Engineer: What surface does this minibinder cover on its target, a GntR family transcriptional regulator from an Oscillospiraceae bacterium?

Target: MAWRFSQDRPVFIQIGEQIKKAVVSGEYPPGAKIPTVRQIALDAAVNPNTVQHAFSVLETEGIIISKGTLGKFVTEDKEILKACRNKMAMRLTEEFLFNIKELGFSPDEALTLIYTTNNSNNTTKEDTADE

Starting binder: SRSEERKEEYEEILEFHRAQLKKLKEKLAKTKSKKLRKKIKKLIKKYEKNEKRLEKLIENPENSDEETIKKFAREIDRNINEFWDIMKSV

The predicted pose of the binder on its target:
Amino acid sequence: MAWRFSQDRPVFIQIGEQIKKAVVSGEYPPGAKIPTVRQIALDAAVNPNTVQHAFSVLETEGIIISKGTLGKFVTEDKEILKACRNKMAMRLTEEFLFNIKELGFSPDEALTLIYTTNNSNNTTKEDTADE
Amino acid sequence: SRSEERKEEYEEILEFHRAQLKKLKEKLAKTKSKKLRKKIKKLIKKYEKNEKRLEKLIENPENSDEETIKKFAREIDRNINEFWDIMKSV
């Protein structure tokens, strides 16, 4: 996982978001072991306390669970993971609708754009050829 | 929007901030070391100040310039790092 942080948001939030993305994308599948606080702190070049706090937030949300000395693991609760995925998708959808509205698109035009873009991407993806 | 995303983020920070402030007060009540008590009291004051600032930012998320936002983000991370240092001081 490549760690990048903006300066306008606390780093602990951004660490938590990147871990959640890895969880919902399946990079860390249900029940998988999460890298340790120390491993993430070294890889991300951040204070271990920042990572510890991000883990505390994720544990409170139920995204990860502690198994004592065995470490931290992705929850196996499919409803928690589904809710996390849906919440992240809703945030991205709200951001899309806001940005496209600033370009003058109506909600109906935005829906049409999604369908048109998806059909073009599927066709382009299937017909993509090396040069 | 950017302002609504920032408001939601500040609300999340405030929730954990309040929980940590409660833990700091509990730690202070159990701490006898004069040096550690002074550190805890100082951090409690920082947390109380930031609580009020977060409440204001939630009400008016578009009222801060870019440098103020960046400075506040660094302050939040710094205070959280100090919180965990204090909690490890047993």

Analyst: Its first and third helices cover the target's loop and helix from Gln7 to Glu17 and the stretch from Asn47 to Thr60, while its N-terminus reaches Phe98. All structures and effects of substitutions here are computed, not measured.

Engineer: After D77N and K88R, how well does it bind?

Analyst: Probably far less well. Binder Asp77 hydrogen-bonds to the backbone of target Val11 and Phe12; asparagine bonds to Arg9 and Val11 instead, in a shifted pose. Arg88 loses the lysine's bond to target Asn49. A carboxylate may suit that backbone better than an amide.

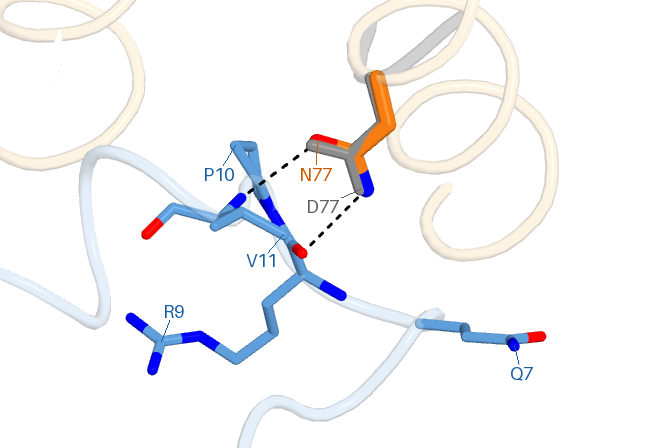
D77N (old binder overlaid on the new pose) near target Arg9, Pro10 and Val11, with the old side chain gray, the new orange and target residues blue. Only one of the repeated predictions is pictured each time, with dashes for its possible hydrogen bonds; only those that persist from model to model count as bonds in the text.

Engineer: Do I80M and N81K strengthen its hold?

Analyst: No, predicted binding gets much weaker, with no reliable placement of the binder. In the baseline, the best design so far, Ile80 rests against target Phe12 and His53, and Asn81 bonds to target Asn49 and Thr50. Longer side chains may not fit there.

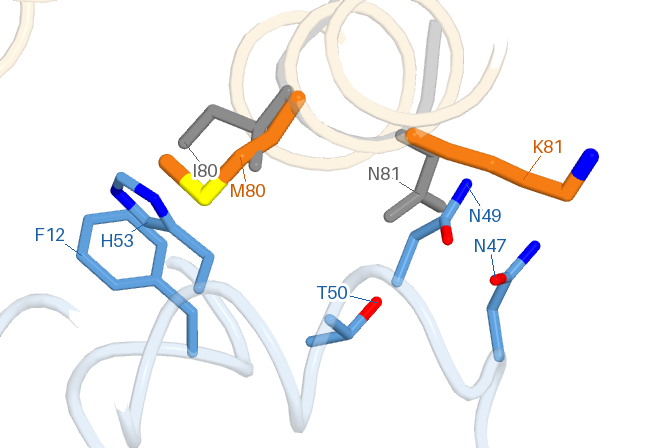
I80M and N81K overlaid on the baseline pose, near target Phe12, Asn49, Thr50 and His53.

Engineer: With I13L and D77F, is binding tightened or loosened?

Analyst: Greatly loosened, by the look of the prediction, which leaves the pose uncertain. Phenylalanine cannot make binder Asp77's hydrogen bonds, and leucine reshapes a side chain that meets target Pro10 and Ile13.

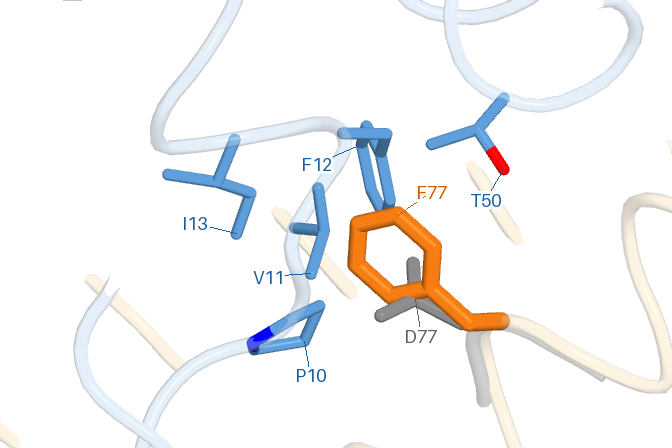
D77F overlaid on the baseline pose, near target Pro10, Val11 and Phe12.

Engineer: Does the variant with R2P and N81V gain or lose affinity?

Analyst: It gains predicted affinity and becomes the baseline. Pro2 lies against target Phe98, whereas the arginine has no consistent partner. Val81 gives up the bonds to target Thr50 but still contacts Asn47 and keeps its backbone bond to Asn49. Compact nonpolar contact may help at either position.

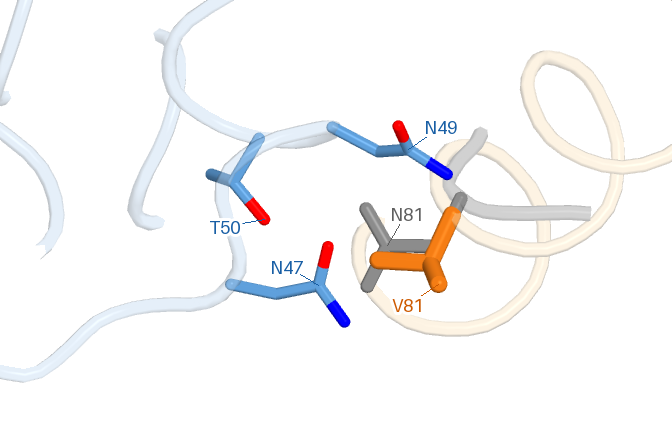
N81V beside target Asn47, Asn49 and Thr50.

Engineer: Are I69V and A73M likely to reinforce the interaction?

Analyst: No, they likely undermine it. The shorter Val69 only grazes target Asp8. Met73 adds Asp8 to the alanine's contacts with target Arg9 and Pro10, but binder Ile76 comes off Pro10. Extra bulk may prop the helix away from the loop.

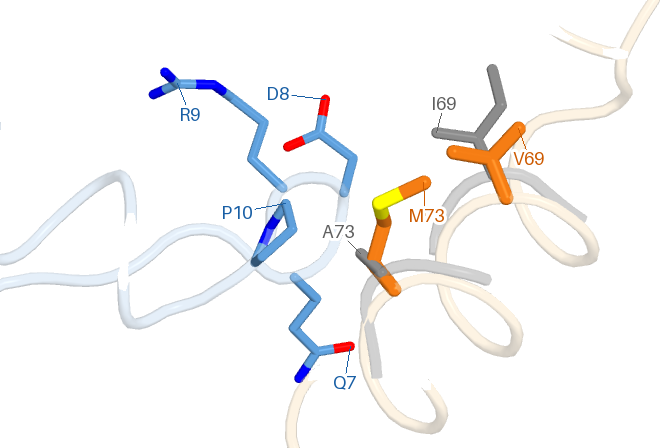
I69V and A73M beside target Asp8, Arg9 and Pro10.

Engineer: How well does it bind after E9D, I69L and A73I?

Analyst: Probably less well. Asp9 keeps the salt bridge to target Arg9, but Leu69 loses target Asp8. Ile73 reaches Asp8, yet binder Ile76 again leaves Pro10, and binder Asp77 drops its bond to target Phe12. That also suggests crowding at position 73.

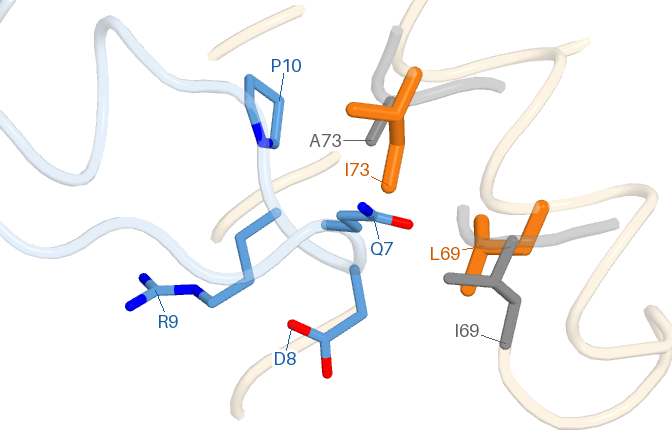
I69L and A73I near target Asp8, Arg9 and Pro10.

Engineer: Do I13V and K70Y strengthen binding?

Analyst: No, predicted binding gets weaker. Tyr70 covers target Gln7 and Asp8 as the lysine does, but without a positive charge to complement the aspartate. Val13, one carbon smaller, retains target Ile13 and loses Pro10. Either loss could matter.

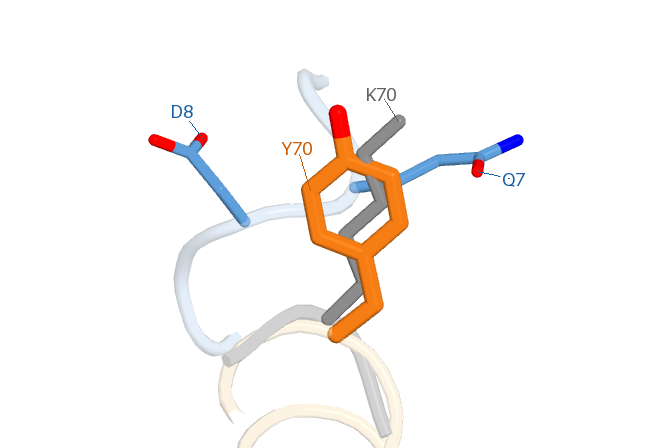
K70Y beside target Gln7 and Asp8.

Engineer: Do E5Q, I69K and I80S tighten or loosen it?

Analyst: Seemingly neither in the prediction, so the baseline stays. Gln5 adds a hydrogen bond to the backbone of target Arg91, while Lys69 hardly reaches target Asp8. Ser80 keeps target His53 but loses Phe12, which binder Ile76 picks up. Gains and losses may cancel.

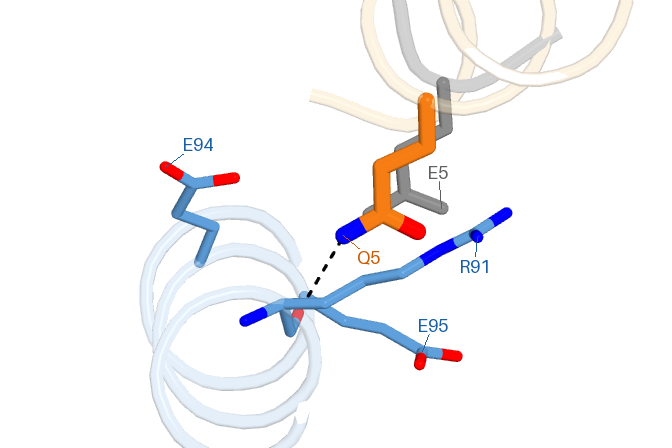
E5Q near target Arg91, Glu94 and Glu95.

Engineer: Is affinity gained or lost with E9S, F16Y and W84L?

Analyst: A great deal of predicted affinity is lost. Binder Trp84 spans target Asn49, Gln52, His53 and Ser56 and hydrogen-bonds to His53; leucine reaches only the first two. Ser9 forfeits the salt bridge to target Arg9, and Tyr16 trades target Phe12 for Val57. The lost ring and charge are both plausible causes.

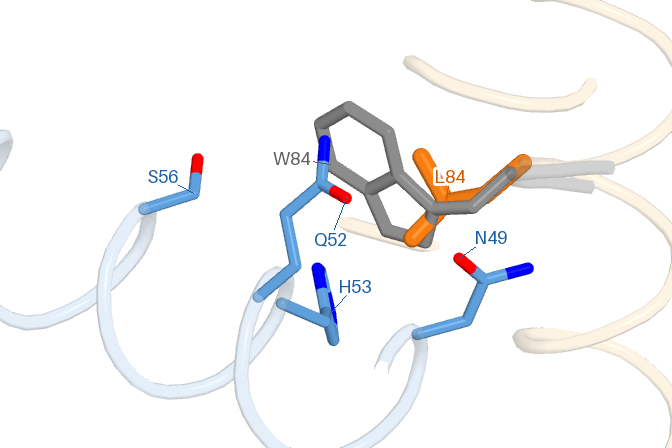
W84L with target Asn49, Gln52, His53 and Ser56.

Engineer: Is the interaction likely to be reinforced by I69L and D77E?

Analyst: No, likely undermined. Glu77 keeps the backbone bond to target Val11 and adds a bond to Thr50, but loses Pro10 and Phe12. Leu69 only brushes target Asp8. Since the charge at 77 is unchanged, aspartate's shorter reach may matter too.

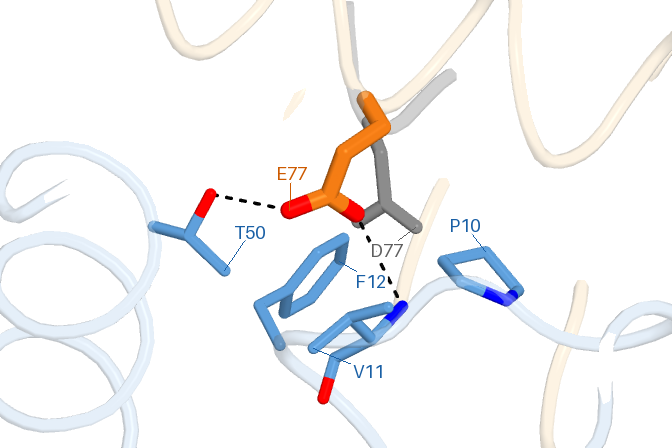
D77E near target Pro10, Val11, Phe12 and Thr50.

Engineer: After E9V and I76N, how well does it bind?

Analyst: Probably much less well, and no dependable pose emerges. Valine removes the charge that pairs with target Arg9, while asparagine puts a polar amide where binder Ile76 meets the nonpolar ring of target Pro10.

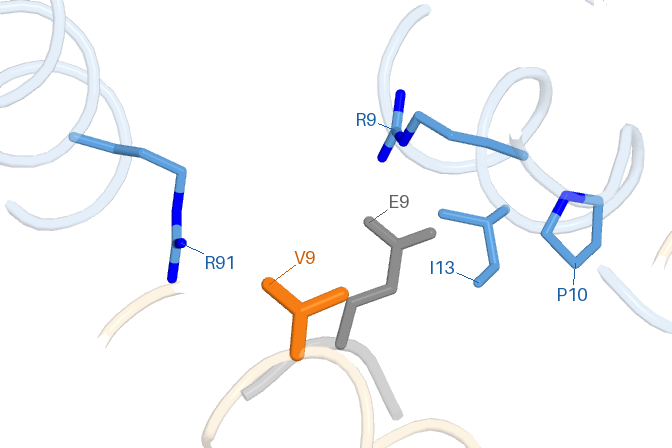
E9V overlaid on the baseline pose, near target Arg9, Pro10 and Ile13.

Engineer: Do I13T, A73K and D77T strengthen the hold?

Analyst: No, it is predicted to be far weaker, with the binder's position unresolved. All three sit around target Pro10. Thr13 makes a hydrophobic contact more polar, Lys73 brings bulk and positive charge near target Arg9, and Thr77 removes the carboxylate. Their effects cannot be separated.

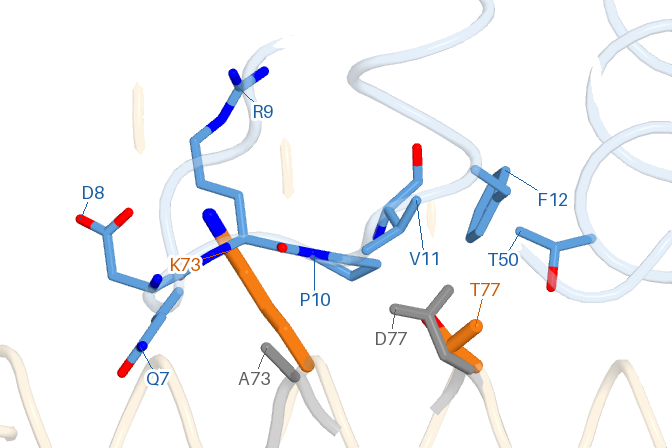
A73K and D77T overlaid on the baseline pose, near target Arg9, Pro10, Val11 and Phe12.

Engineer: With E9Y and K70N, is binding tightened or loosened?

Analyst: Sharply loosened, going by the prediction, and the pose moves. Binder Glu9 pairs with target Arg9, and binder Lys70 lies along target Gln7 and Asp8. Neither replacement finds a stable contact, suggesting that complementary charges help locate this loop.

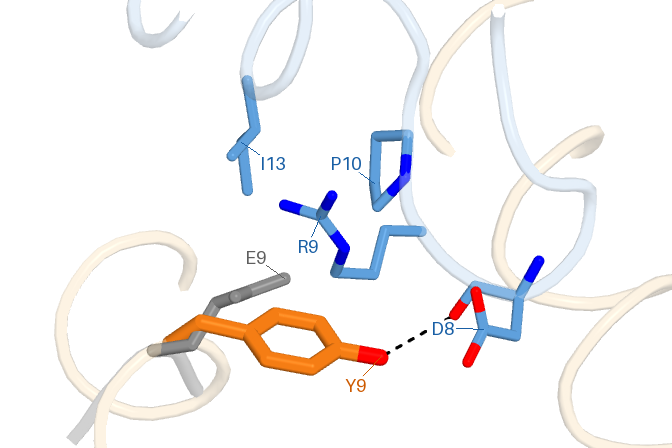
E9Y near target Asp8, Arg9, Pro10 and Ile13.

Engineer: Does the variant with R6K, E12F and Q20D gain or lose affinity?

Analyst: It gains predicted affinity and is carried forward as the baseline. Binder Glu12 has no lasting contact in the previous baseline, whereas phenylalanine settles against target Ile13, Val57 and Glu61. Asp20 preserves the bond to target His53, and position 6 stays out of contact. Covering that partly hydrophobic patch is the likeliest explanation, though no variant isolates it.

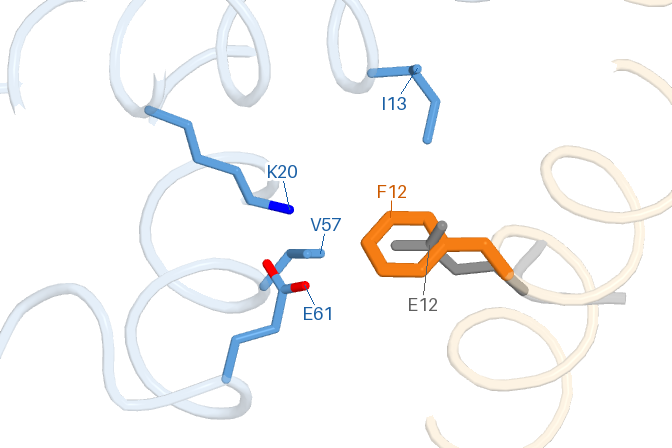
E12F with target Ile13, Lys20, Val57 and Glu61.

Engineer: Are F16V and D20L likely to reinforce the interaction?

Analyst: No, they likely undermine it severely. Binder Phe16 lies on target Val57 and Thr60, and binder Asp20 bonds to target His53. Without them the binder adopts another pose, with Leu20 on target Ala45 and Val16 skimming nearby residues. The ring and the polar partner may help fix its orientation.

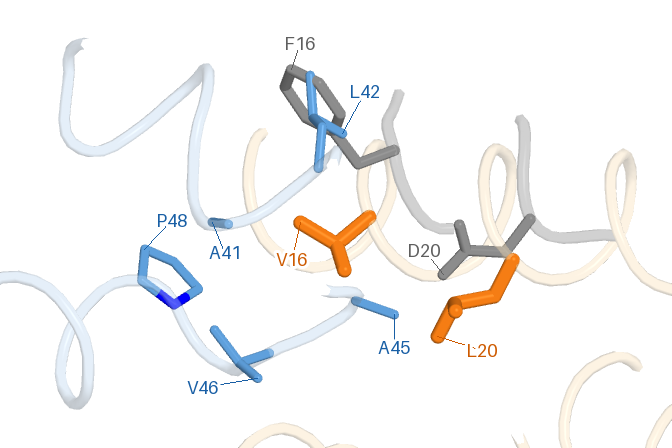
F16V and D20L (old binder overlaid on the new pose) near target Ala41, Leu42, Ala45, Val46 and Pro48.

Engineer: How well does it bind after E5Y, F12L and W84F?

Analyst: Probably less well. Tyr5 gains contacts with target Arg91 and Glu94, but binder Glu8 loses its salt bridge to Arg91. Leu12 no longer reaches target Glu61. Phe84 loses target Ser56 and, lacking tryptophan's ring NH, the bond to His53. Smaller side chains seem to cover these patches less fully.

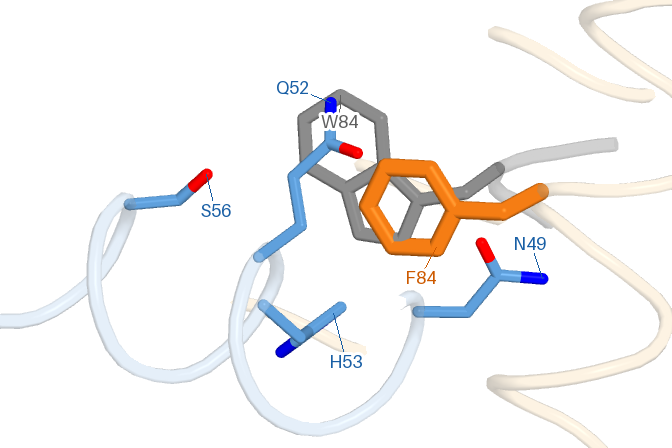
W84F with target Asn49, Gln52, His53 and Ser56.

Engineer: Do E8Q, I13K and K88R strengthen binding?

Analyst: No, predicted binding gets far weaker, with no trustworthy pose. Gln8 cannot form the salt bridge to target Arg91, and Lys13 puts a charge against nonpolar target Pro10 and Ile13. Arg88 replaces a lysine that bonds to target Asn49 and Gln52. Burying that charge at 13 could be especially costly.

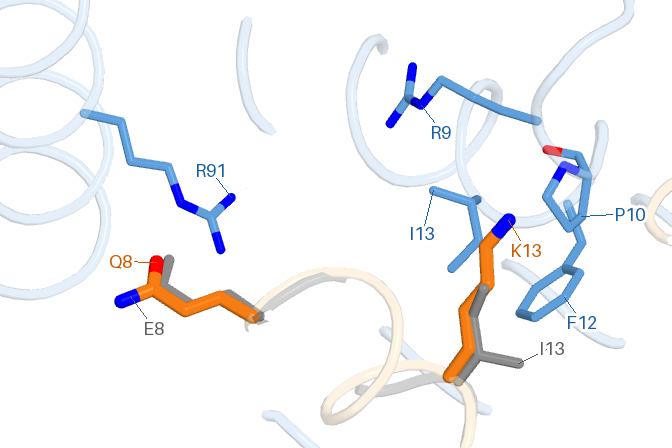
E8Q and I13K overlaid on the baseline pose, near target Pro10, Ile13 and Arg91.

Engineer: Which design comes out best?

Analyst: The one carrying R2P, R6K, E12F, Q20D and N81V. It has a confidently modelled interface and is predicted to bind better than the start.

Final binder: SPSEEKKEEYEFILEFHRADLKKLKEKLAKTKSKKLRKKIKKLIKKYEKNEKRLEKLIENPENSDEETIKKFAREIDRNIVEFWDIMKSV

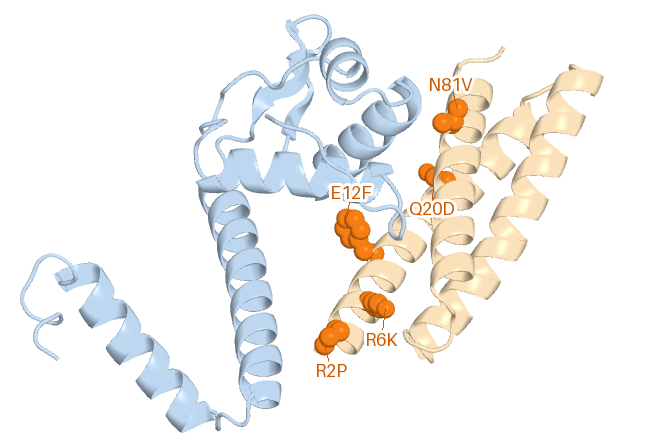
The final complex, with the target pale blue, the binder pale orange and side chains that differ from the start as orange spheres.

Engineer: So what does this target want from a binder?

Analyst: Every variant combines substitutions, so preferences at single positions are inferences. The predictions favor hydrophobic cover of target Pro10, Ile13 and Val57 by binder Phe12, Ile13, Phe16 and Ile76. They favor binder Asp77 against the backbone of target Val11 and Phe12, and binder Trp84 and a polar residue at 20 bonding to target His53.

Around that core, they favor binder Glu8 and Glu9 opposite target Arg91 and Arg9, Lys70 by target Asp8, and Lys88 by target Asn49. Compact residues suit binder positions 73 and 81, and Pro2 suits target Phe98. Positions 5, 69 and 80 appear to allow some change. The predictions argue against bulk at 73, polar side chains at 13 or 76, smaller ones at 12, 16 or 84, and replacing Asp77, even with a close relative.